# A nanobody meets a WYL domain protein

Let's begin with the surface our binder covers. It belongs to a WYL domain-containing protein from Aeromonas, and it consists mostly of strands, with neighbouring loops and a little helix. Charged side chains sit beside hydrophobic ones.

Here is the target: MVGVSEGRLQAYPLSHIALVELSQQTFTRDALIQRQIDTDPTLWRSGMIEVLLKASAAIAINFQHRPLLPEQEIVKTLDDGSLLLSSRVLDANQILPVIKSWMPGLTVISPGFIHEQIVRDLRHLLTLMSQAPP

And here is the starting nanobody: QVQLVESGGGLVQAGGSLRLSCAASGSTFGDSLMGWYRQAPGKQRELVATITDDGLINYADSVKGRFTISRDNAKNTVYLQMNSLKPEDTAVYYCRHKLVRYGILNSYWGQGTQVTVSS

The predicted pose of the binder on its target:
Amino acid sequence: MVGVSEGRLQAYPLSHIALVELSQQTFTRDALIQRQIDTDPTLWRSGMIEVLLKASAAIAINFQHRPLLPEQEIVKTLDDGSLLLSSRVLDANQILPVIKSWMPGLTVISPGFIHEQIVRDLRHLLTLMSQAPP
Amino acid sequence: QVQLVESGGGLVQAGGSLRLSCAASGSTFGDSLMGWYRQAPGKQRELVATITDDGLINYADSVKGRFTISRDNAKNTVYLQMNSLKPEDTAVYYCRHKLVRYGILNSYWGQGTQVTVSS
Repeated sequence: MVGVSEGRLQAYPLSHIALVELSQQTFTRDALIQRQIDTDPTLWRSGMIEVLLKASAAIAINFQHRPLLPEQEIVKTLDDGSLLLSSRVLDANQILPVIKSWMPGLTVISPGFIHEQIVRDLRHLLTLMSQAPP
Repeated sequence: QVQLVESGGGLVQAGGSLRLSCAASGSTFGDSLMGWYRQAPGKQRELVATITDDGLINYADSVKGRFTISRDNAKNTVYLQMNSLKPEDTAVYYCRHKLVRYGILNSYWGQGTQVTVSS
């Protein structure tokens, strides 16, 4: 969660935020800027992260029946019956609950910073669970 | 790099048909998903349809039964046949090509083609 907020601000330039917040007064009068925002897909994707995941063959059918990830798409069915999936998210926190629900069959492949965040969180949990209870 | 060129947009009366095409060129090897998204002014971009290189198809509920996606892998081209068009289908339609190589997802967009459906 913490790194997501900071990454989101870096991925959402201040001009995008200002245009949205001020569009009622300033940016509605600047038709050139407003048209650029309305028609540029990269501005609509600003701050969103496209994540590549793998679902094991054992759980693949569940992802085929309905989307379980935000903006889920099936990119490929692999030869062993597993799936390559994409999801479009603001941060790793939108994916982590689904990974936990389908553990160990759902993993993040890319991008690297999302992969590393999830691995760090899971390693921390493993460390805590491996400690003897008081 | 992949470059996408869309064609086939235009003005059509409600109930009419259009066929969109999008040709991909450049380094197109890898596992791929091709598709169409659309965006009306002031609205969020939305998925319309996708197709994998082995033919797995998905449609948005709003277009099922009216739109048909297809691809020609030899030409690296994806098509969208749009029938029974409604004014609500008016939008800029964007071709998208998602390509996975060496565990990395790259996403490419066309520049968009306007579809306008008049009442």

Numbering runs sequentially along each chain, not by an antibody scheme. Every structure and binding effect I describe is a computational prediction, not a measurement.

At the outset, the nanobody's CDR1 and CDR2 loops meet the target strand running from Glu73 to Lys76, while CDR3 reaches target Glu50, Leu52 and Glu73. Each round edits the best design so far, which I call the incumbent. Residues are the binder's unless I assign them to the target.

## The rim of the interface

Round one is D54S/N58R/Y108K. Asp54 and Asn58 sit in CDR2 and Tyr108 in CDR3, none in steady contact with the target. Carrying these edits, the nanobody is predicted to be a stronger binder, and becomes the incumbent.

Arg58 now hydrogen-bonds to the backbone of target Gln64, while Ser54 and Lys108 only graze the surface. The pose shifts, adding packing against target Leu52 and Leu84. Arginine's reach plausibly helps, though we cannot divide the credit.

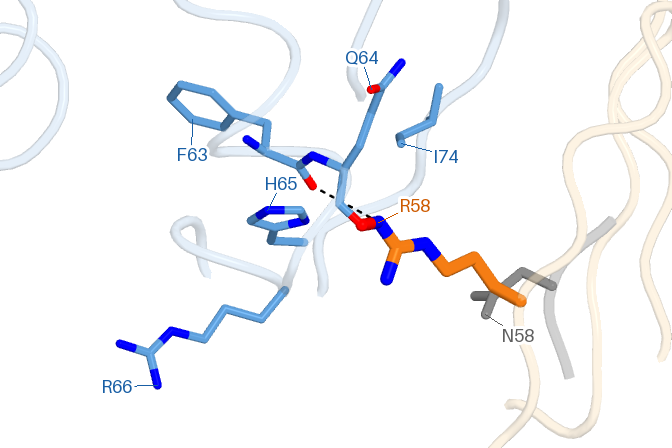
N58R beside target Gln64 and Ile74, with the old side chain gray, the new one orange and target residues blue. Each close-up shows one of several predicted models, with close polar atoms joined by dashes; a bond that most other predictions lack is treated as absent in the text.

## The loops across the strands

Round two is D31F/L56G/V100P. Asp31 in CDR1 forms a salt bridge with target Lys76, Leu56 in CDR2 rests on target Ile74, and Val100 in CDR3 covers target Leu52 and Leu84. Predicted affinity after these edits is sharply reduced, so we discard them.

No reliable pose emerges, leaving no new contacts to inspect. Giving up a charge pair and a hydrophobic side chain while constraining CDR3 with proline is probably too much.

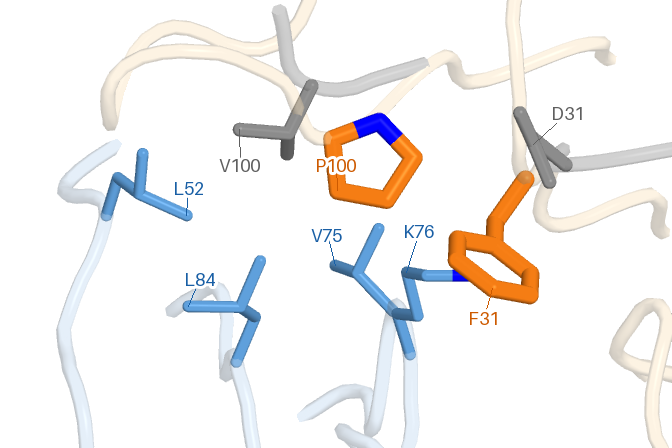
V100P and D31F laid onto the incumbent's pose, near target Leu52, Lys76 and Leu84.

Round three is D31N/L56T/R96A. It revisits the contacts with target Lys76 and Ile74, and replaces CDR3's Arg96, which pairs with target Glu50. Once these edits are in the sequence, affinity is expected to be far lower. The incumbent stays.

The variant cannot be placed with confidence. Neither asparagine nor alanine carries a charge, so the loss of both salt bridges is a likely contributor.

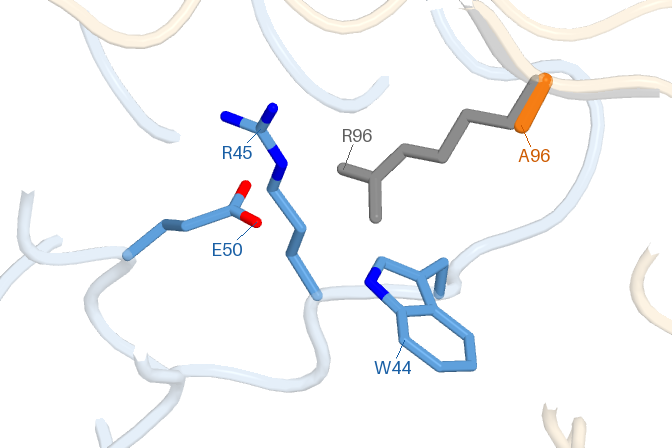
R96A laid onto the incumbent's pose, near target Trp44, Arg45 and Glu50.

Round four is L33D/R96F/L105P. Leu33 in CDR1 lies along target Glu73, Ile74 and Val75. Arg96 pairs with target Glu50, and CDR3's Leu105 touches target Glu50, Leu52 and Val75. Were the binder to take these on, the predicted result would be a large loss of binding, so we leave them behind.

The pose is unresolved, but chemistry suggests a reason: we put an acid beside one target glutamate and take a positive partner from another.

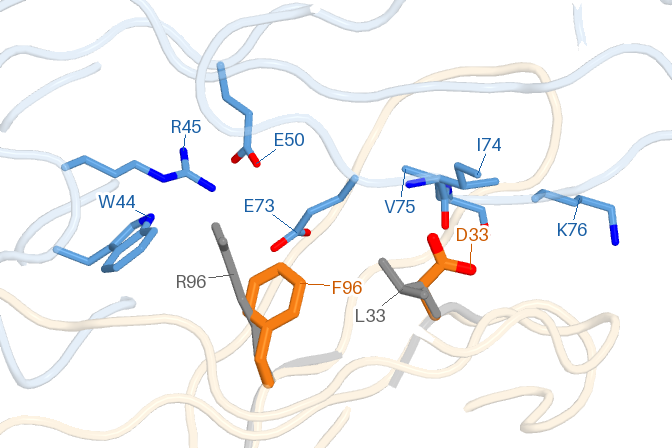
L33D and R96F laid onto the incumbent's pose, near target Glu50 and Glu73.

Round five is L56M/R58M/K98Q. Leu56 touches target Ile74, and Arg58 bonds to target Gln64. Lys98 in CDR3 bridges target Glu50 and Glu73 and hydrogen-bonds to target Ser86. Against the target, this form is predicted to perform far worse than the incumbent, and is dropped.

There is no dependable pose to read. Glutamine cannot replace lysine's charge between the acids, nor methionine arginine's hydrogen bond, and either loss could matter.

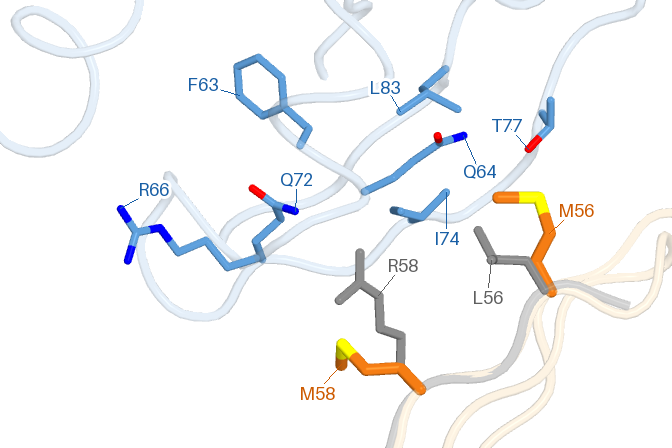
R58M and L56M laid onto the incumbent's pose, near target Gln64 and Ile74.

Round six is S32D/L33Q, both in CDR1. Ser32 has no steady partner, and Leu33 lies against target residues Glu73 to Val75. With these edits in place, the binder is predicted to outperform the incumbent, and replaces it.

Gln33 keeps the packing against target Val75 and adds hydrogen bonds to target Glu73 and the backbone of target Ile74. Asp32 makes no lasting contact. An amide seems well suited to this strand's exposed polar groups, although the glutamine is never tested alone.

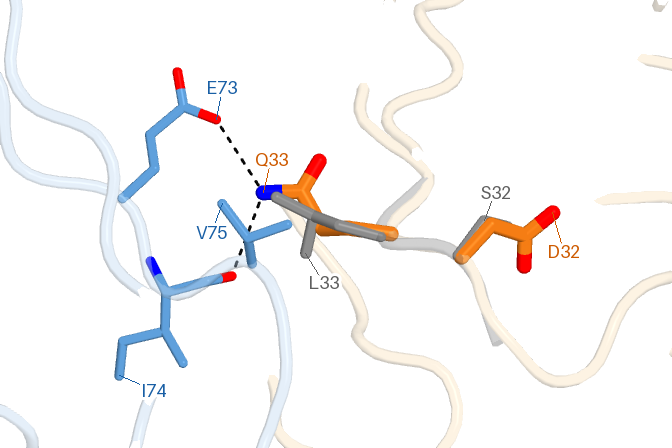
L33Q and S32D with target Glu73, Ile74 and Val75.

## Around target Glu50 and Ile74

Round seven is L56Q/S107L/K108L. Leu56 rests on target Ile74, while Ser107 and Lys108 in CDR3 have no steady contacts. Carrying these edits, the nanobody is computed to be a much weaker binder, and we keep the incumbent.

Gln56 still touches target Ile74, and Leu108 finds no partner. But look at target Glu50: Leu107 settles against it, and Arg96 leaves it for target Glu73. A hydrophobic neighbour may be disrupting a useful charge pair.

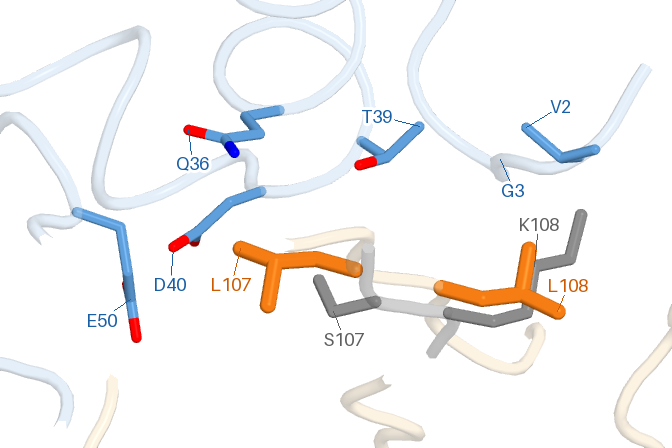
S107L and K108L with target Thr39, Asp40 and Glu50.

Round eight is T50R/T52S/L56M, all in CDR2. Thr50 brushes target Glu73, while Thr52 and Leu56 share target Ile74. Modelled affinity after these edits is greatly reduced, and they go no further.

An arginine near a glutamate sounds attractive, yet no convincing pose appears. Perhaps it lacks room, or the other edits loosen the packing on target Ile74.

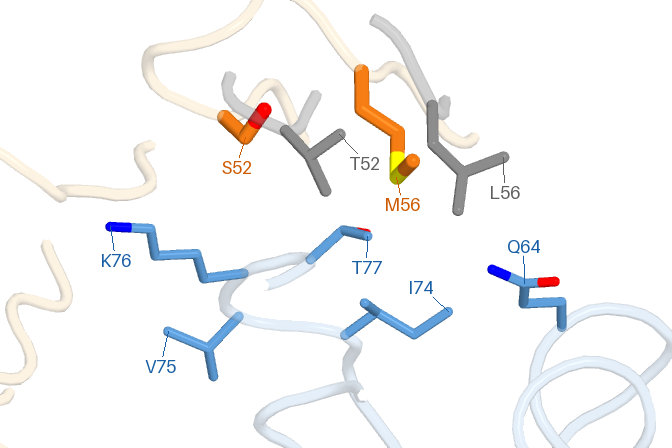
L56M and T52S with target Gln64 and the strand from Ile74 to Thr77.

Round nine is Q33F/V100Y/S107Y. Gln33 hydrogen-bonds to target Glu73 and Ile74, Val100 covers target Leu52 and Leu84, and Ser107 is free. Once these edits are in, affinity is predicted to be much lower, so the incumbent holds.

Without a trustworthy pose, I can only infer why. Phenylalanine cannot make glutamine's hydrogen bonds, and the aromatic rings may crowd the interface.

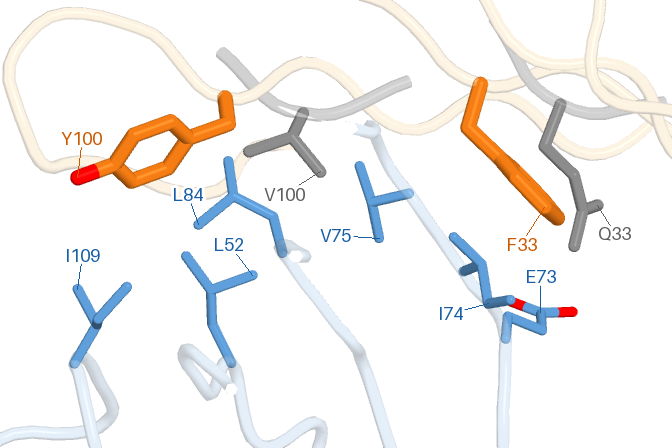
Q33F and V100Y with target Leu52, Glu73, Ile74 and Leu84.

Round ten is G30S/T52S/S54T. Gly30 in CDR1 skims target Lys76, Thr52 leans on target Ile74, and Ser54 just reaches target Thr77. Were the binder to adopt these, we would expect a loss of binding. We set them aside.

Ser52 still touches target Ile74, and Thr54 gains a hydrogen bond to target Thr77. However, the pose shifts, parting Asp31 from target Lys76 and Arg58 from target Gln64. The new contacts apparently do not repay those losses.

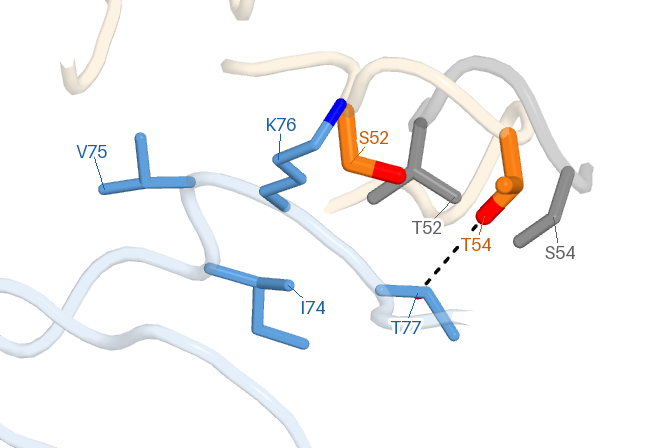
T52S and S54T along target residues Ile74 to Thr77.

Round eleven is T50Y/L56F/K98N. Thr50 grazes target Glu73, Leu56 meets target Ile74, and Lys98 ties together target Glu50, Glu73, Val75 and Ser86. Against the target, this form is modelled as performing far worse than the incumbent, which stays.

The pose is again uncertain. As in round five, removing lysine's charge is a suspect, though the added bulk in CDR2 is another.

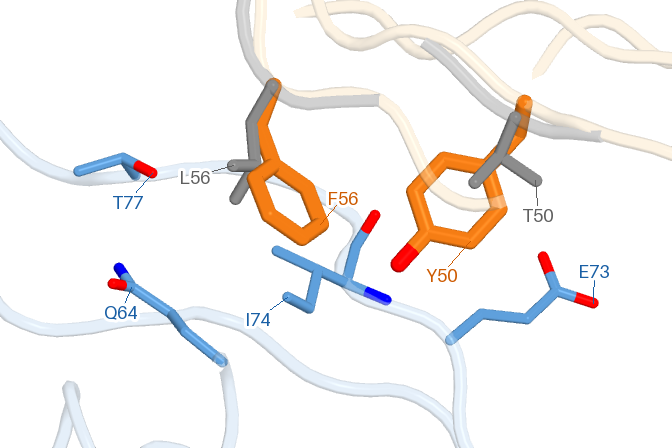
L56F and T50Y laid onto the incumbent's pose, near target Glu73 and Ile74.

## The CDR2 and CDR3 flanks

Round twelve is L56A/R58Y/L105F. The outgoing residues touch target Ile74, Gln64 and Glu50, respectively. With these edits in place, the binder is predicted to underperform the incumbent by a wide margin, and we pass on it.

No clear binding mode results. Alanine may be too short to pack well, and the rings may fit poorly against polar partners.

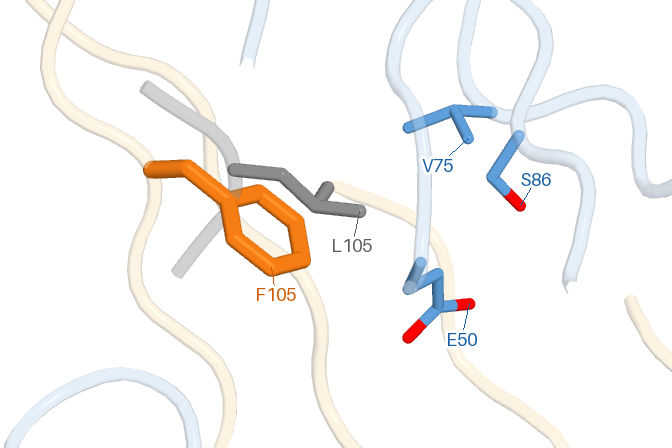
L105F laid onto the incumbent's pose, near target Glu50, Val75 and Ser86.

Round thirteen is T52N/L56I/S107G. Thr52 and Leu56 both press on target Ile74, and Ser107 has no steady partner. Carrying these edits, the nanobody is predicted to be a far weaker binder, so the incumbent remains.

Ile56 keeps its packing, Asn52 hydrogen-bonds to the backbone of target Ile74, and Arg58 loses its packing against target Gln64. These modest changes do not explain so large a drop.

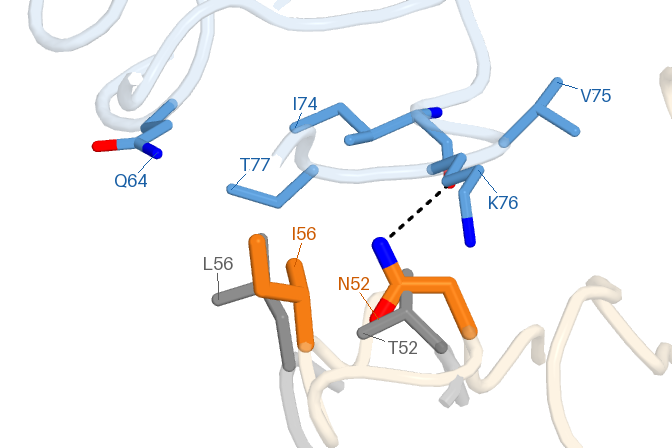
T52N and L56I with target Gln64 and Ile74.

Round fourteen is R58N/V100W/S107M. Arg58 holds target Gln64, Val100 covers target Leu52 and Leu84, and Ser107 is still free. Computed affinity after these edits is reduced, and we do not keep them.

Trp100 reaches both leucines, but the pose shifts. Asn58 only brushes the target, and Gly103 loses its backbone hydrogen bond to target Ser110. Met107 lies against target Glu50 while Arg96 switches to target Glu73. That echoes round seven, suggesting that hydrophobic bulk at 107 disturbs the pairing.

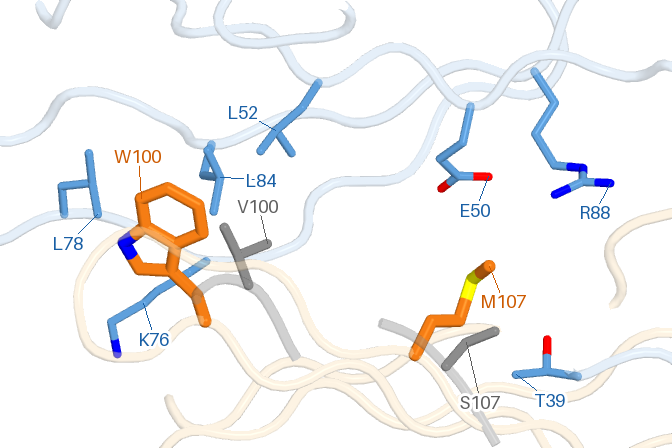
V100W and S107M with target Glu50, Leu52 and Leu84.

Round fifteen is M34R/L56I/Y102D. Leu56 sits on target Ile74, while Met34 in CDR1 and Tyr102 in CDR3 make no steady contact. Once these edits are in the sequence, affinity is predicted to be higher, and we have a new incumbent.

Ile56 stays on target Ile74, and neither Arg34 nor Asp102 finds a steady partner. The pose shifts, and Asp32 takes over the salt bridge to target Lys76 from Asp31 and Asp53. The benefit may be indirect, through loop positioning. Since L56I also appears in round thirteen, we cannot simply credit isoleucine.

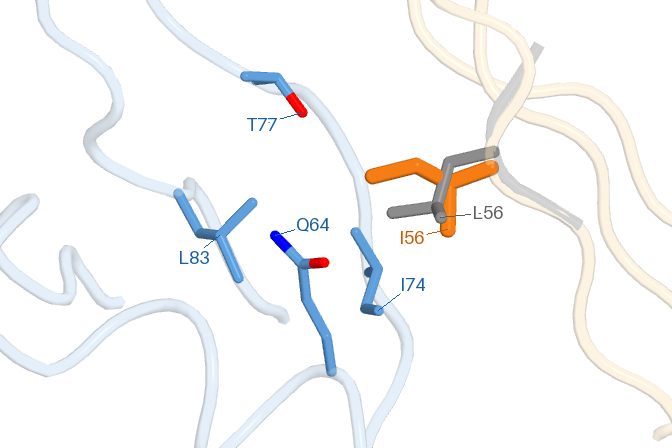
L56I with target Gln64, Ile74, Thr77 and Leu83.

## The whole interface

The best design overall carries S32D/L33Q/M34R/D54S/L56I/N58R/Y102D/Y108K, from rounds one, six and fifteen. It is predicted to bind far better than the start, with a confidently modelled interface.

Here is its sequence: QVQLVESGGGLVQAGGSLRLSCAASGSTFGDDQRGWYRQAPGKQRELVATITDSGIIRYADSVKGRFTISRDNAKNTVYLQMNSLKPEDTAVYYCRHKLVRDGILNSKWGQGTQVTVSS

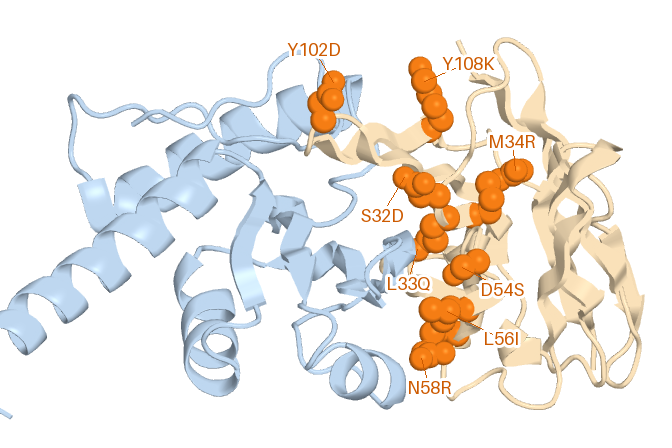
The final complex, with the target pale blue, the binder pale orange and side chains that differ from the start as orange spheres.

So what does this target want? Remembering that every edit comes in a group, the predictions favor positive charge at binder positions 96 and 98, facing target Glu50 and, for Lys98, target Glu73 too. They favor hydrogen bonding from Gln33 to the target strand, a long donor at 58 for the backbone of target Gln64, and an acid within reach of target Lys76.

For packing, they favor moderate size: Thr52 and leucine or isoleucine at 56 on target Ile74, and Val100 on target Leu52 and Leu84. The unedited framework joins in, with Tyr37 bonding to target Glu73 and Trp109 resting on target Trp44.

They disfavor combinations that neutralize 96 or 98, put bulky residues at 50 or 107, bring proline into CDR3, or swap contact residues for aromatic rings.